# Point mutations in a minibinder against a minor tail protein

The target was a minor tail protein from bacteria.

Target sequence: MSNIKIKDPQALKDYVIEWEDWLDGDTIATSTWTAPAGITVENESSTQTTATIWLSGGTLGAEYALVNHIITAAGREQDQTLTIRIRSR

Starting binder sequence: SEREARRRMAEGLERIIEIVREAGLEEDVEKLERRMEEILGAPASEMLAALLNFAIDLREALNQMSQAAKQAVAEAFREFTAGFREVIRLQSQ

Co-folded model of the target and the binder:
Amino acid sequence: MSNIKIKDPQALKDYVIEWEDWLDGDTIATSTWTAPAGITVENESSTQTTATIWLSGGTLGAEYALVNHIITAAGREQDQTLTIRIRSR
Amino acid sequence: SEREARRRMAEGLERIIEIVREAGLEEDVEKLERRMEEILGAPASEMLAALLNFAIDLREALNQMSQAAKQAVAEAFREFTAGFREVIRLQSQ
């Protein structure tokens, strides 16, 4: 599935990465995000199988690649990228 | 050695708990200390189950912490998991 999402520059909005299929019964122990300049990370959290990020801002027409890195209880590690396209609605 | 690997595990978990304590999350510290005792006292065959419980309580604390503190915890957790994997590797010999 694609992790490409749309955001209005004025919105404060959450986005979720579903890790359950990759985890295959494991659980998230730590979740961290790397964001490029130009978009604001207001908050982020995780559950056993999901990682959530709250974003504000961004320049109309721009794209931002936000990378989520997890370490699992079993010691596995993986990245997934959330791509945010800033569009007017 | 397994003794050295278990020492690395303890050091990693203790560092994690200190970071959570520095964040002022004393109730979470108490839970994590109990989980650490469960992990460190478990035989290798039971260690993963104890670690899953620790991970649940750890994430609840992390959700209340800054991104900088989460990064520090992730680094400490990586050190712990290196020790954990070595214990498991030695057990399979």

All structures and binding changes were predicted by a model, not measured in the lab.

## Trial 1: R78E

Binding with R78E, in helix 4 of the binder, was predicted to worsen. The mutation turned a positive side chain into a negative one. Neither the starting design nor the variant could be placed reliably on the target, so the cost could not be traced to a contact. The starting design remained the current lead.

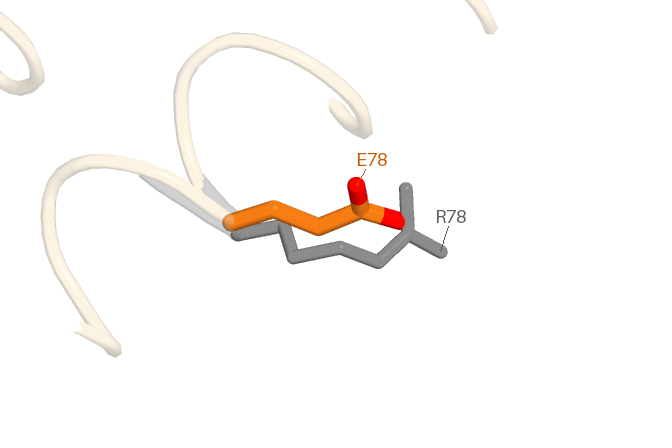
R78E, with the old side chain in gray and the new one in orange; target residues, blue in these close-ups, are here too distant to be drawn. The close-ups each come from a single predicted structure, whose polar contacts are dashed; the text follows the consensus of the predictions, so the two can differ.

## Trial 2: A55L

Applied to the current lead, A55L in helix 3 disfavored predicted binding. Leucine suits a helix well but needs much more room than alanine. Bulk may have been the difficulty, although the binder's position was uncertain with either residue. A55 was kept.

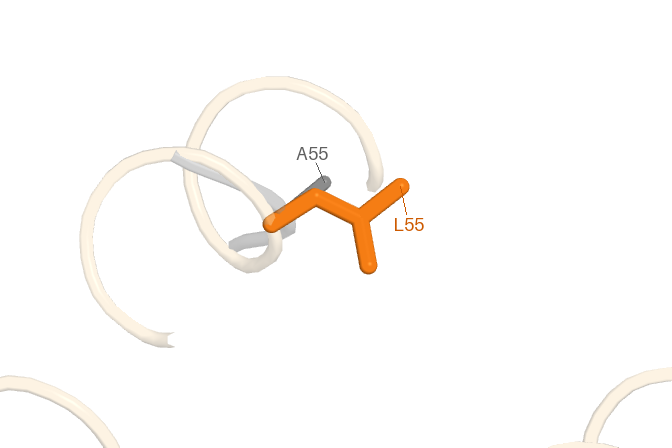
A55L, with no target residue near enough to be shown.

## Trial 3: L48V

By the model's reckoning, the L48V variant was about as good a binder as the current lead. This helix 3 side chain became shorter and branched closer to the backbone while staying hydrophobic. No dependable contacts were available to explain the tolerance, and the mutation was not carried forward.

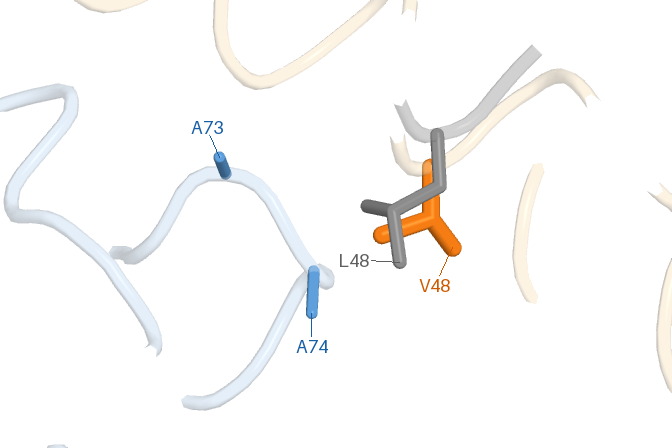
L48V with target residues A73 and A74.

## Trial 4: A55K

The A55K variant's predicted affinity probably sank below that of the current lead. Its placement on the target was unresolved. A charged lysine and a nonpolar leucine had now both fared worse than alanine at this helix 3 position, which suggested that size mattered more than polarity. The alanine stayed.

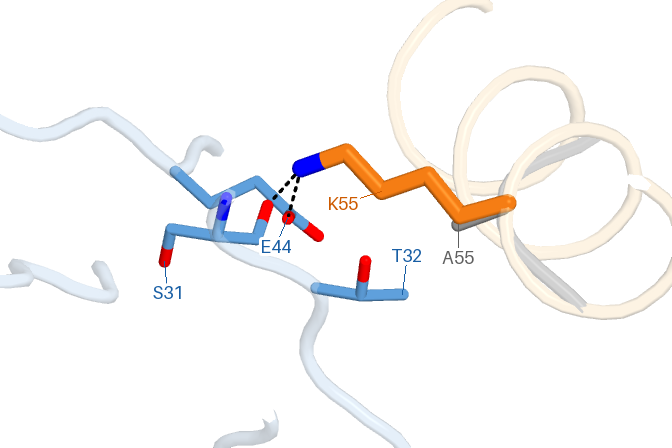
A55K with target residues S31, T32 and E44.

## Trial 5: R59Q

Binding with R59Q, in helix 3, was predicted to weaken. Glutamine can still form hydrogen bonds, but it lacks arginine's charge and some of its reach. Without a trustworthy complex for either design, those effects could not be told apart. The current lead was unchanged.

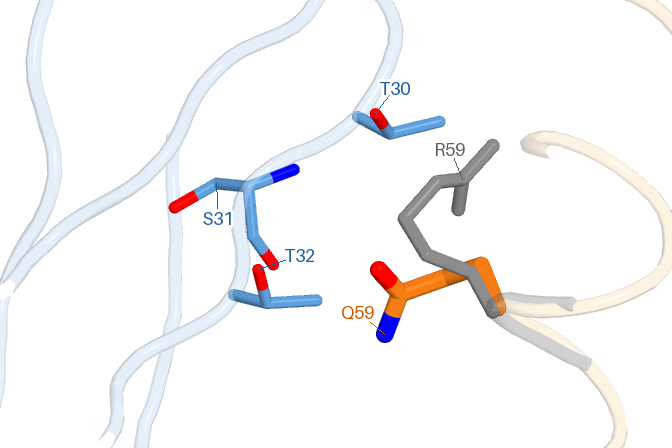
R59Q with target residues T30, S31 and T32.

## Trial 6: L62I

Applied to the current lead, L62I in helix 3 was predicted to be binding-neutral. The contacts of the original leucine were unknown, whereas the variant could be placed, with its isoleucine against target T30. Threonine's methyl group is a reasonable partner for an aliphatic side chain, but the contact came with no clear advantage, and L62 was retained.

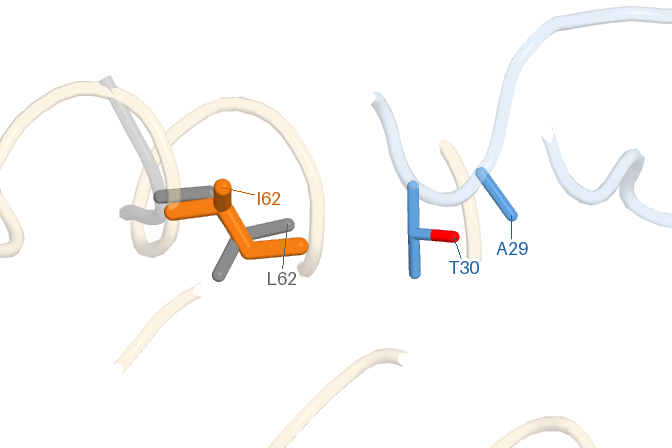
L62I with target residues A29 and T30.

## Trial 7: A74Y

By the model's reckoning, the A74Y variant was a weaker binder than the current lead. A methyl group on binder helix 4 gave way to a large aromatic ring. The ring may have been hard to accommodate, though neither complex was certain enough to show a clash. The mutation was dropped.

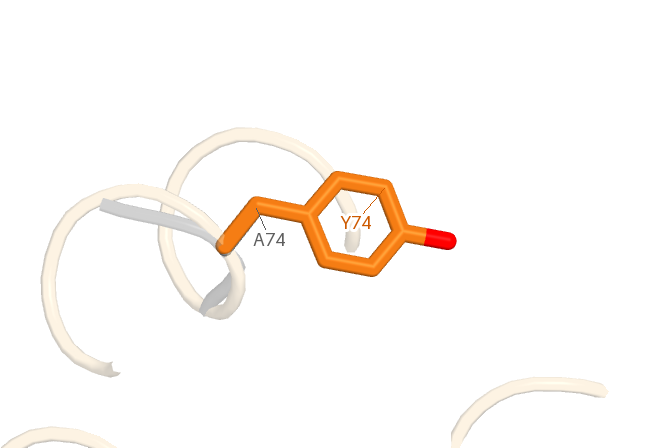
A74Y, with no target residue within drawing distance.

## Trial 8: L58F

The L58F variant's computed affinity probably fell below that of the current lead. Phenylalanine preserved the hydrophobic character of this helix 3 position but was larger and more rigid. The binding arrangement stayed undefined, so contacts offered no explanation. L58 was kept.

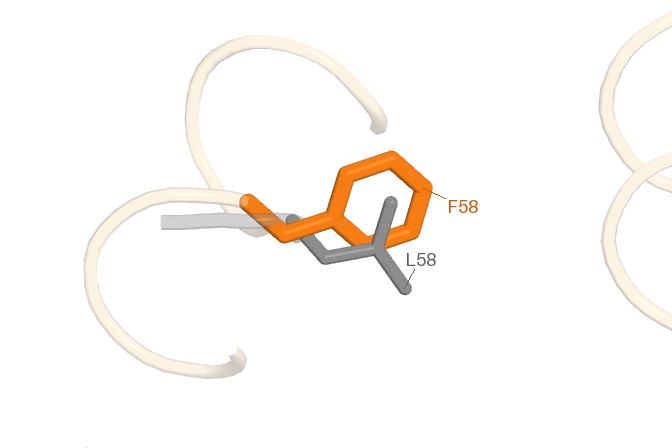
L58F, with no target residue close enough to appear.

## Trial 9: N63L

Binding with N63L, in helix 3, worsened in the prediction. Leucine resembles asparagine in shape, but its side chain cannot form hydrogen bonds. The result hinted at a role for the amide, although no partner could be identified from these uncertain complexes. N63 stayed.

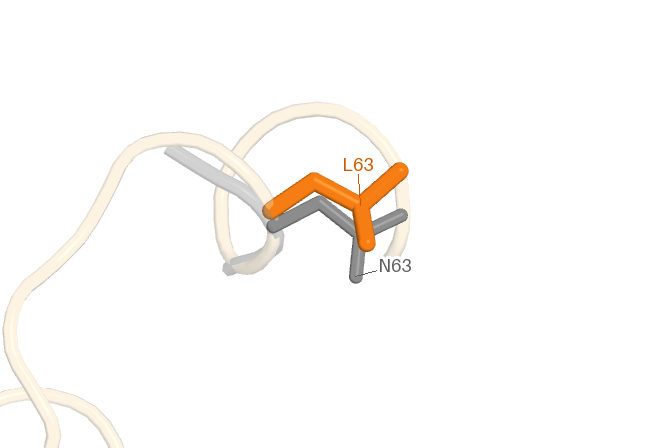
N63L, with the target too distant to be drawn.

## Trial 10: Q67K

Applied to the current lead, Q67K in helix 4 was predicted to disfavor binding. A neutral amide became a longer, positively charged side chain. Neither design docked convincingly, leaving the cause open, and the starting design remained the current lead.

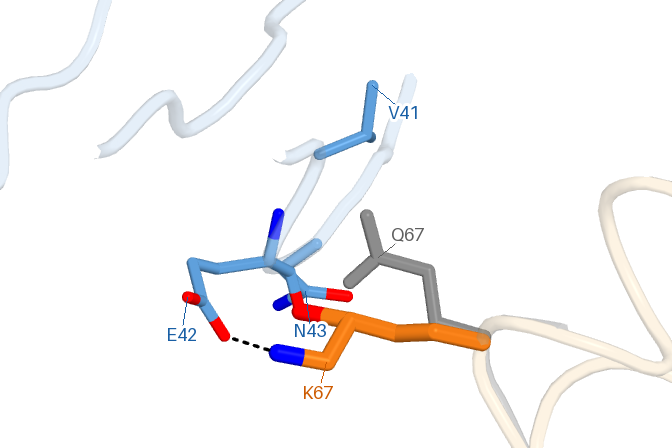
Q67K with target residues V41, E42 and N43.

## Trial 11: Q71K

By the model's reckoning, the Q71K variant was a stronger binder than the current lead. With glutamine at this helix 4 position, the binder had no reliable placement. With lysine it acquired one, and the new side chain lay against T32 in a target strand.

Lysine's long hydrocarbon stem can rest on a threonine, and no salt bridge was seen for it, so packing may have mattered more than charge pairing. The same substitution had been unfavorable one helical turn away, at position 67. The Q71K variant became the current lead.

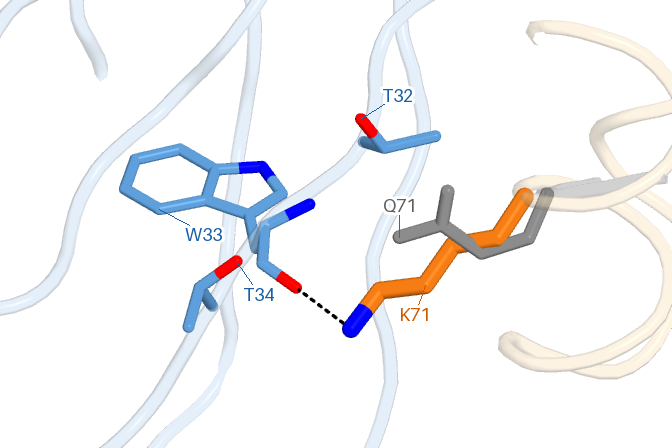
Q71K with target residues T32, W33 and T34.

## Trial 12: R78P

The R78P variant's predicted affinity probably sank far below that of the current lead. From helix 4, binder R78 had formed a hydrogen bond to target H69, packed against target I71 and E77, and made a salt bridge with that glutamate. With proline, the binder could no longer be placed with confidence.

Proline offers neither the charge nor the reach for those contacts, and it tends to distort helices. The salt bridge also suggested a reason for the earlier R78E result, since glutamate would be expected to repel target E77. R78 was kept.

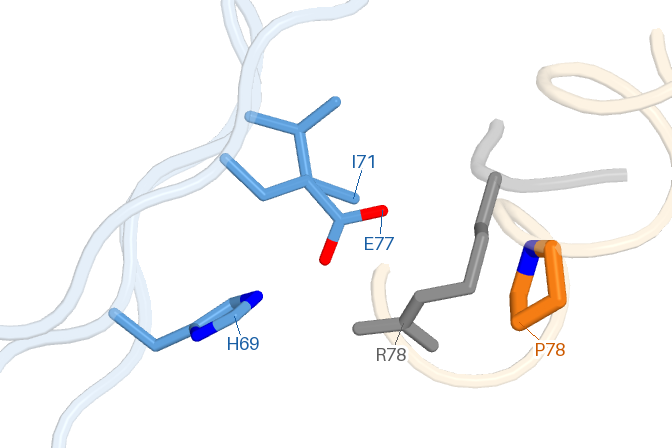
R78P with target residues H69, I71 and E77.

## Trial 13: N63L

Binding with N63L, now in a binder carrying K71, was predicted to worsen greatly. In the current lead, N63 on helix 3 rested against target S45 and hydrogen-bonded to the backbone of target S46. The leucine variant had no well-defined position on the target.

Leucine had thus been unfavorable in two backgrounds, plausibly because a hydrocarbon cannot satisfy a polar backbone group. The mutation was again discarded.

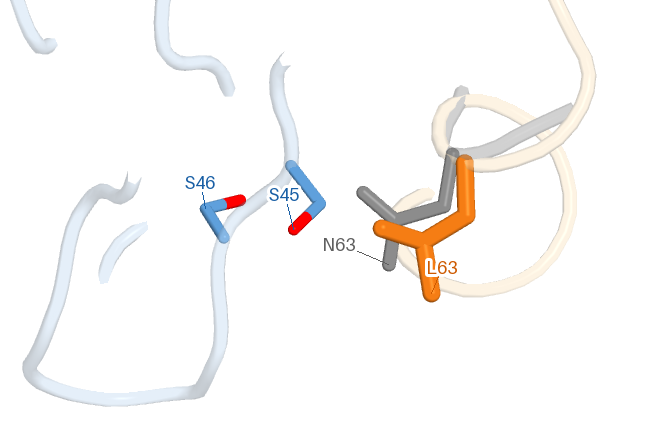
N63L with target residues S45 and S46.

## Trial 14: L51T

Applied to the current lead, L51T in helix 3 strongly favored predicted binding. Leucine had only grazed A73 in a target loop, whereas threonine packed against it.

The smaller residue therefore made the fuller contact, perhaps because it let the helix settle closer to the loop. No hydrogen bond from the new hydroxyl to the target appeared, so shape was the likelier cause, though one contact hardly explained so large a gain. L51T joined Q71K in the current lead.

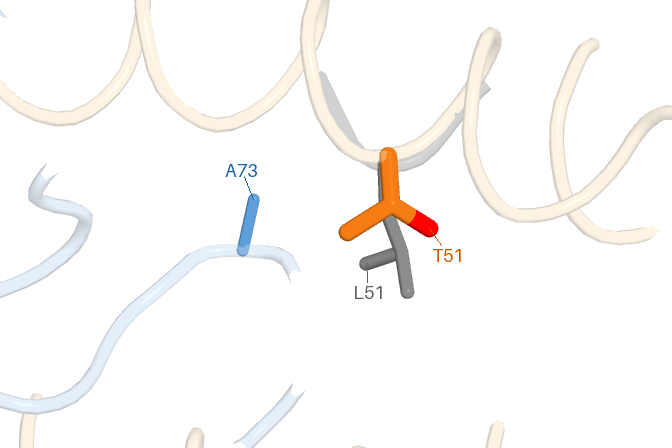
L51T with target residue A73.

## Trial 15: F84R

The model rated the F84R variant a stronger binder than the current lead. Phenylalanine on helix 4 had made only marginal contact with target A73. Arginine hydrogen-bonded to the backbone of target A73 and A74 and packed against the latter. Even a loop of alanines presents polar backbone groups, which a long, flexible donor can reach.

Elsewhere, binder L48 gained contact with target A73, while binder R59 lost its packing on target A29 and binder R85 lost a hydrogen bond to the backbone of target G75. The gains apparently outweighed the losses, and F84R was carried forward.

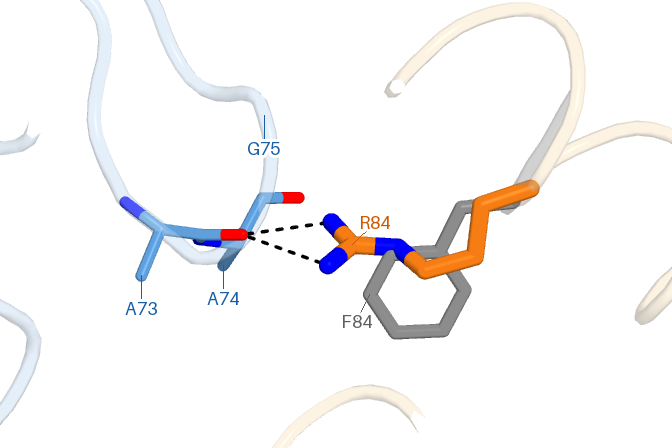
F84R with target residues A73, A74 and G75.

## Trial 16: Q67S

The Q67S variant's modelled affinity probably rose above that of the current lead. Glutamine on helix 4 had both hydrogen-bonded to and packed against target E44, a strand residue. Serine kept only the hydrogen bond. Meanwhile, binder K71 gained a hydrogen bond to the backbone of target W33, binder R78 gained packing on target E77, and binder K70 lost its salt bridge with target E44.

A shorter donor may have let helix 4 sit better along the strands. That reading also fitted Q67K, whose long side chain had fared poorly in the starting design despite a charge complementary to glutamate. Q67S entered the current lead.

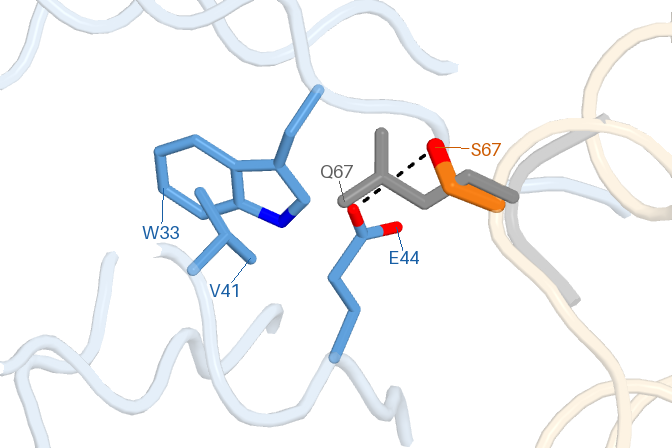
Q67S with target residues W33, V41 and E44.

## Trial 17: R59N

Binding with R59N was predicted to hold. Arginine on helix 3 had hydrogen-bonded to target T27 and the backbone of target I28 and T47, and had packed against target I28, S46, T47 and Q48. The shorter asparagine hydrogen-bonded to target S46 and kept the packing on target T47.

Binder I56 gained contact with target Q48, and binder K70 recovered its salt bridge with target E44. In exchange, the binder's K71 and R78 lost the contacts they had gained with Q67S. These shifts may have roughly cancelled, and the current lead kept R59.

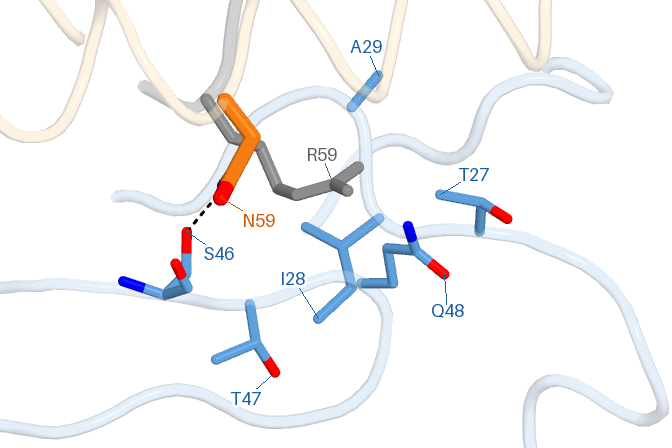
R59N with target residues T27, I28, A29, S46, T47 and Q48.

## Trial 18: F77V

Applied to the current lead, F77V in helix 4 strongly disfavored predicted binding. The phenylalanine ring had spanned the target's strand residues A29, T30 and I71, of which valine reached only I71. Binder L48 also lost its packing on target A73, and binder R59 and K71 lost their hydrogen bonds to target T27 and W33, respectively.

The salt bridge from binder K70 to target E44 returned but evidently did not compensate. Because valine is also hydrophobic, the ring's breadth was probably what mattered. F77 was retained.

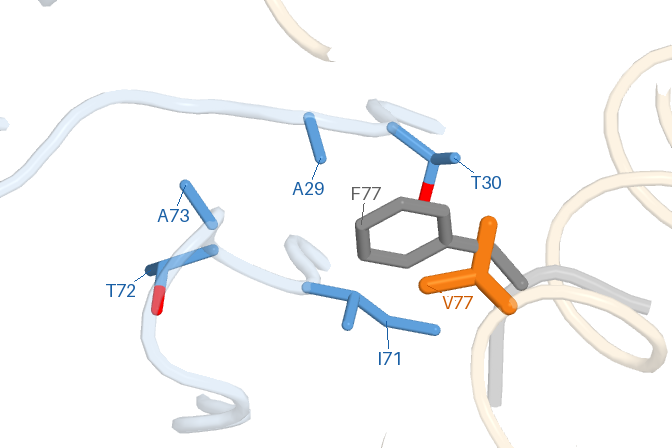
F77V with target residues A29, T30, I71, T72 and A73.

## Trial 19: R59Q

By the model's reckoning, the R59Q variant was about as good a binder as the current lead. On helix 3, glutamine preserved arginine's hydrogen bonds to the backbone of target I28 and T47 and its packing on T47, but gave up its other contacts. The surrounding interface shifted as it had with R59N, and binder F77 additionally touched target A73.

The same mutation had been unfavorable in the starting design. Possibly the interface, now better supported elsewhere, depended less on this arginine. The mutation was not adopted.

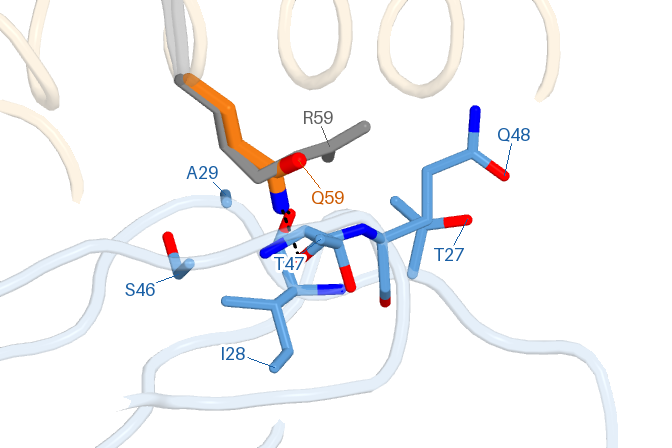
R59Q with target residues T27, I28, A29, S46, T47 and Q48.

## The final design and what the target favors

The best design in the series carried L51T, Q67S, Q71K and F84R. It had a confidently modelled interface and was predicted to bind far better than the starting design.

Final binder sequence: SEREARRRMAEGLERIIEIVREAGLEEDVEKLERRMEEILGAPASEMLAATLNFAIDLREALNQMSSAAKKAVAEAFREFTAGRREVIRLQSQ

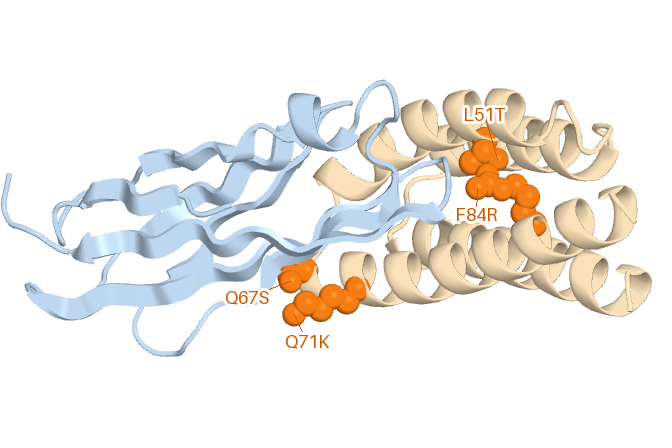
The whole final complex, with the target in pale blue, the binder in pale orange and the side chains that differ from the start as orange spheres.

The predictions favored a binder that laid helices 3 and 4 across the target's strands and adjoining loops. At the center, they favored a broad aromatic residue, binder F77, over target A29, T30 and I71. Beside it, binder A55 met target A29 and binder A74 met target T30, close contacts that may explain why larger residues fared poorly. At the target's A73–G75 loop, the preferred binder residues were a compact T51 and a long hydrogen-bond donor, R84, with L48, L52 and T81 adding packing.

Around this center, the predictions favored specific polar residues on the binder: a positive R78 opposite target E77, the N63 amide at the backbone of target S46, a short S67 at target E44, and K71 along target T32 and W33. Binder positions 48 and 62 tolerated conservative aliphatic changes in the starting design, while position 59 accepted an amide only in the improved background.

The changes to avoid in the binder, according to the predictions, were added bulk at 55, 58 or 74, leucine at 63, lysine at 67, valine in place of the ring at 77, and glutamate or proline at 78.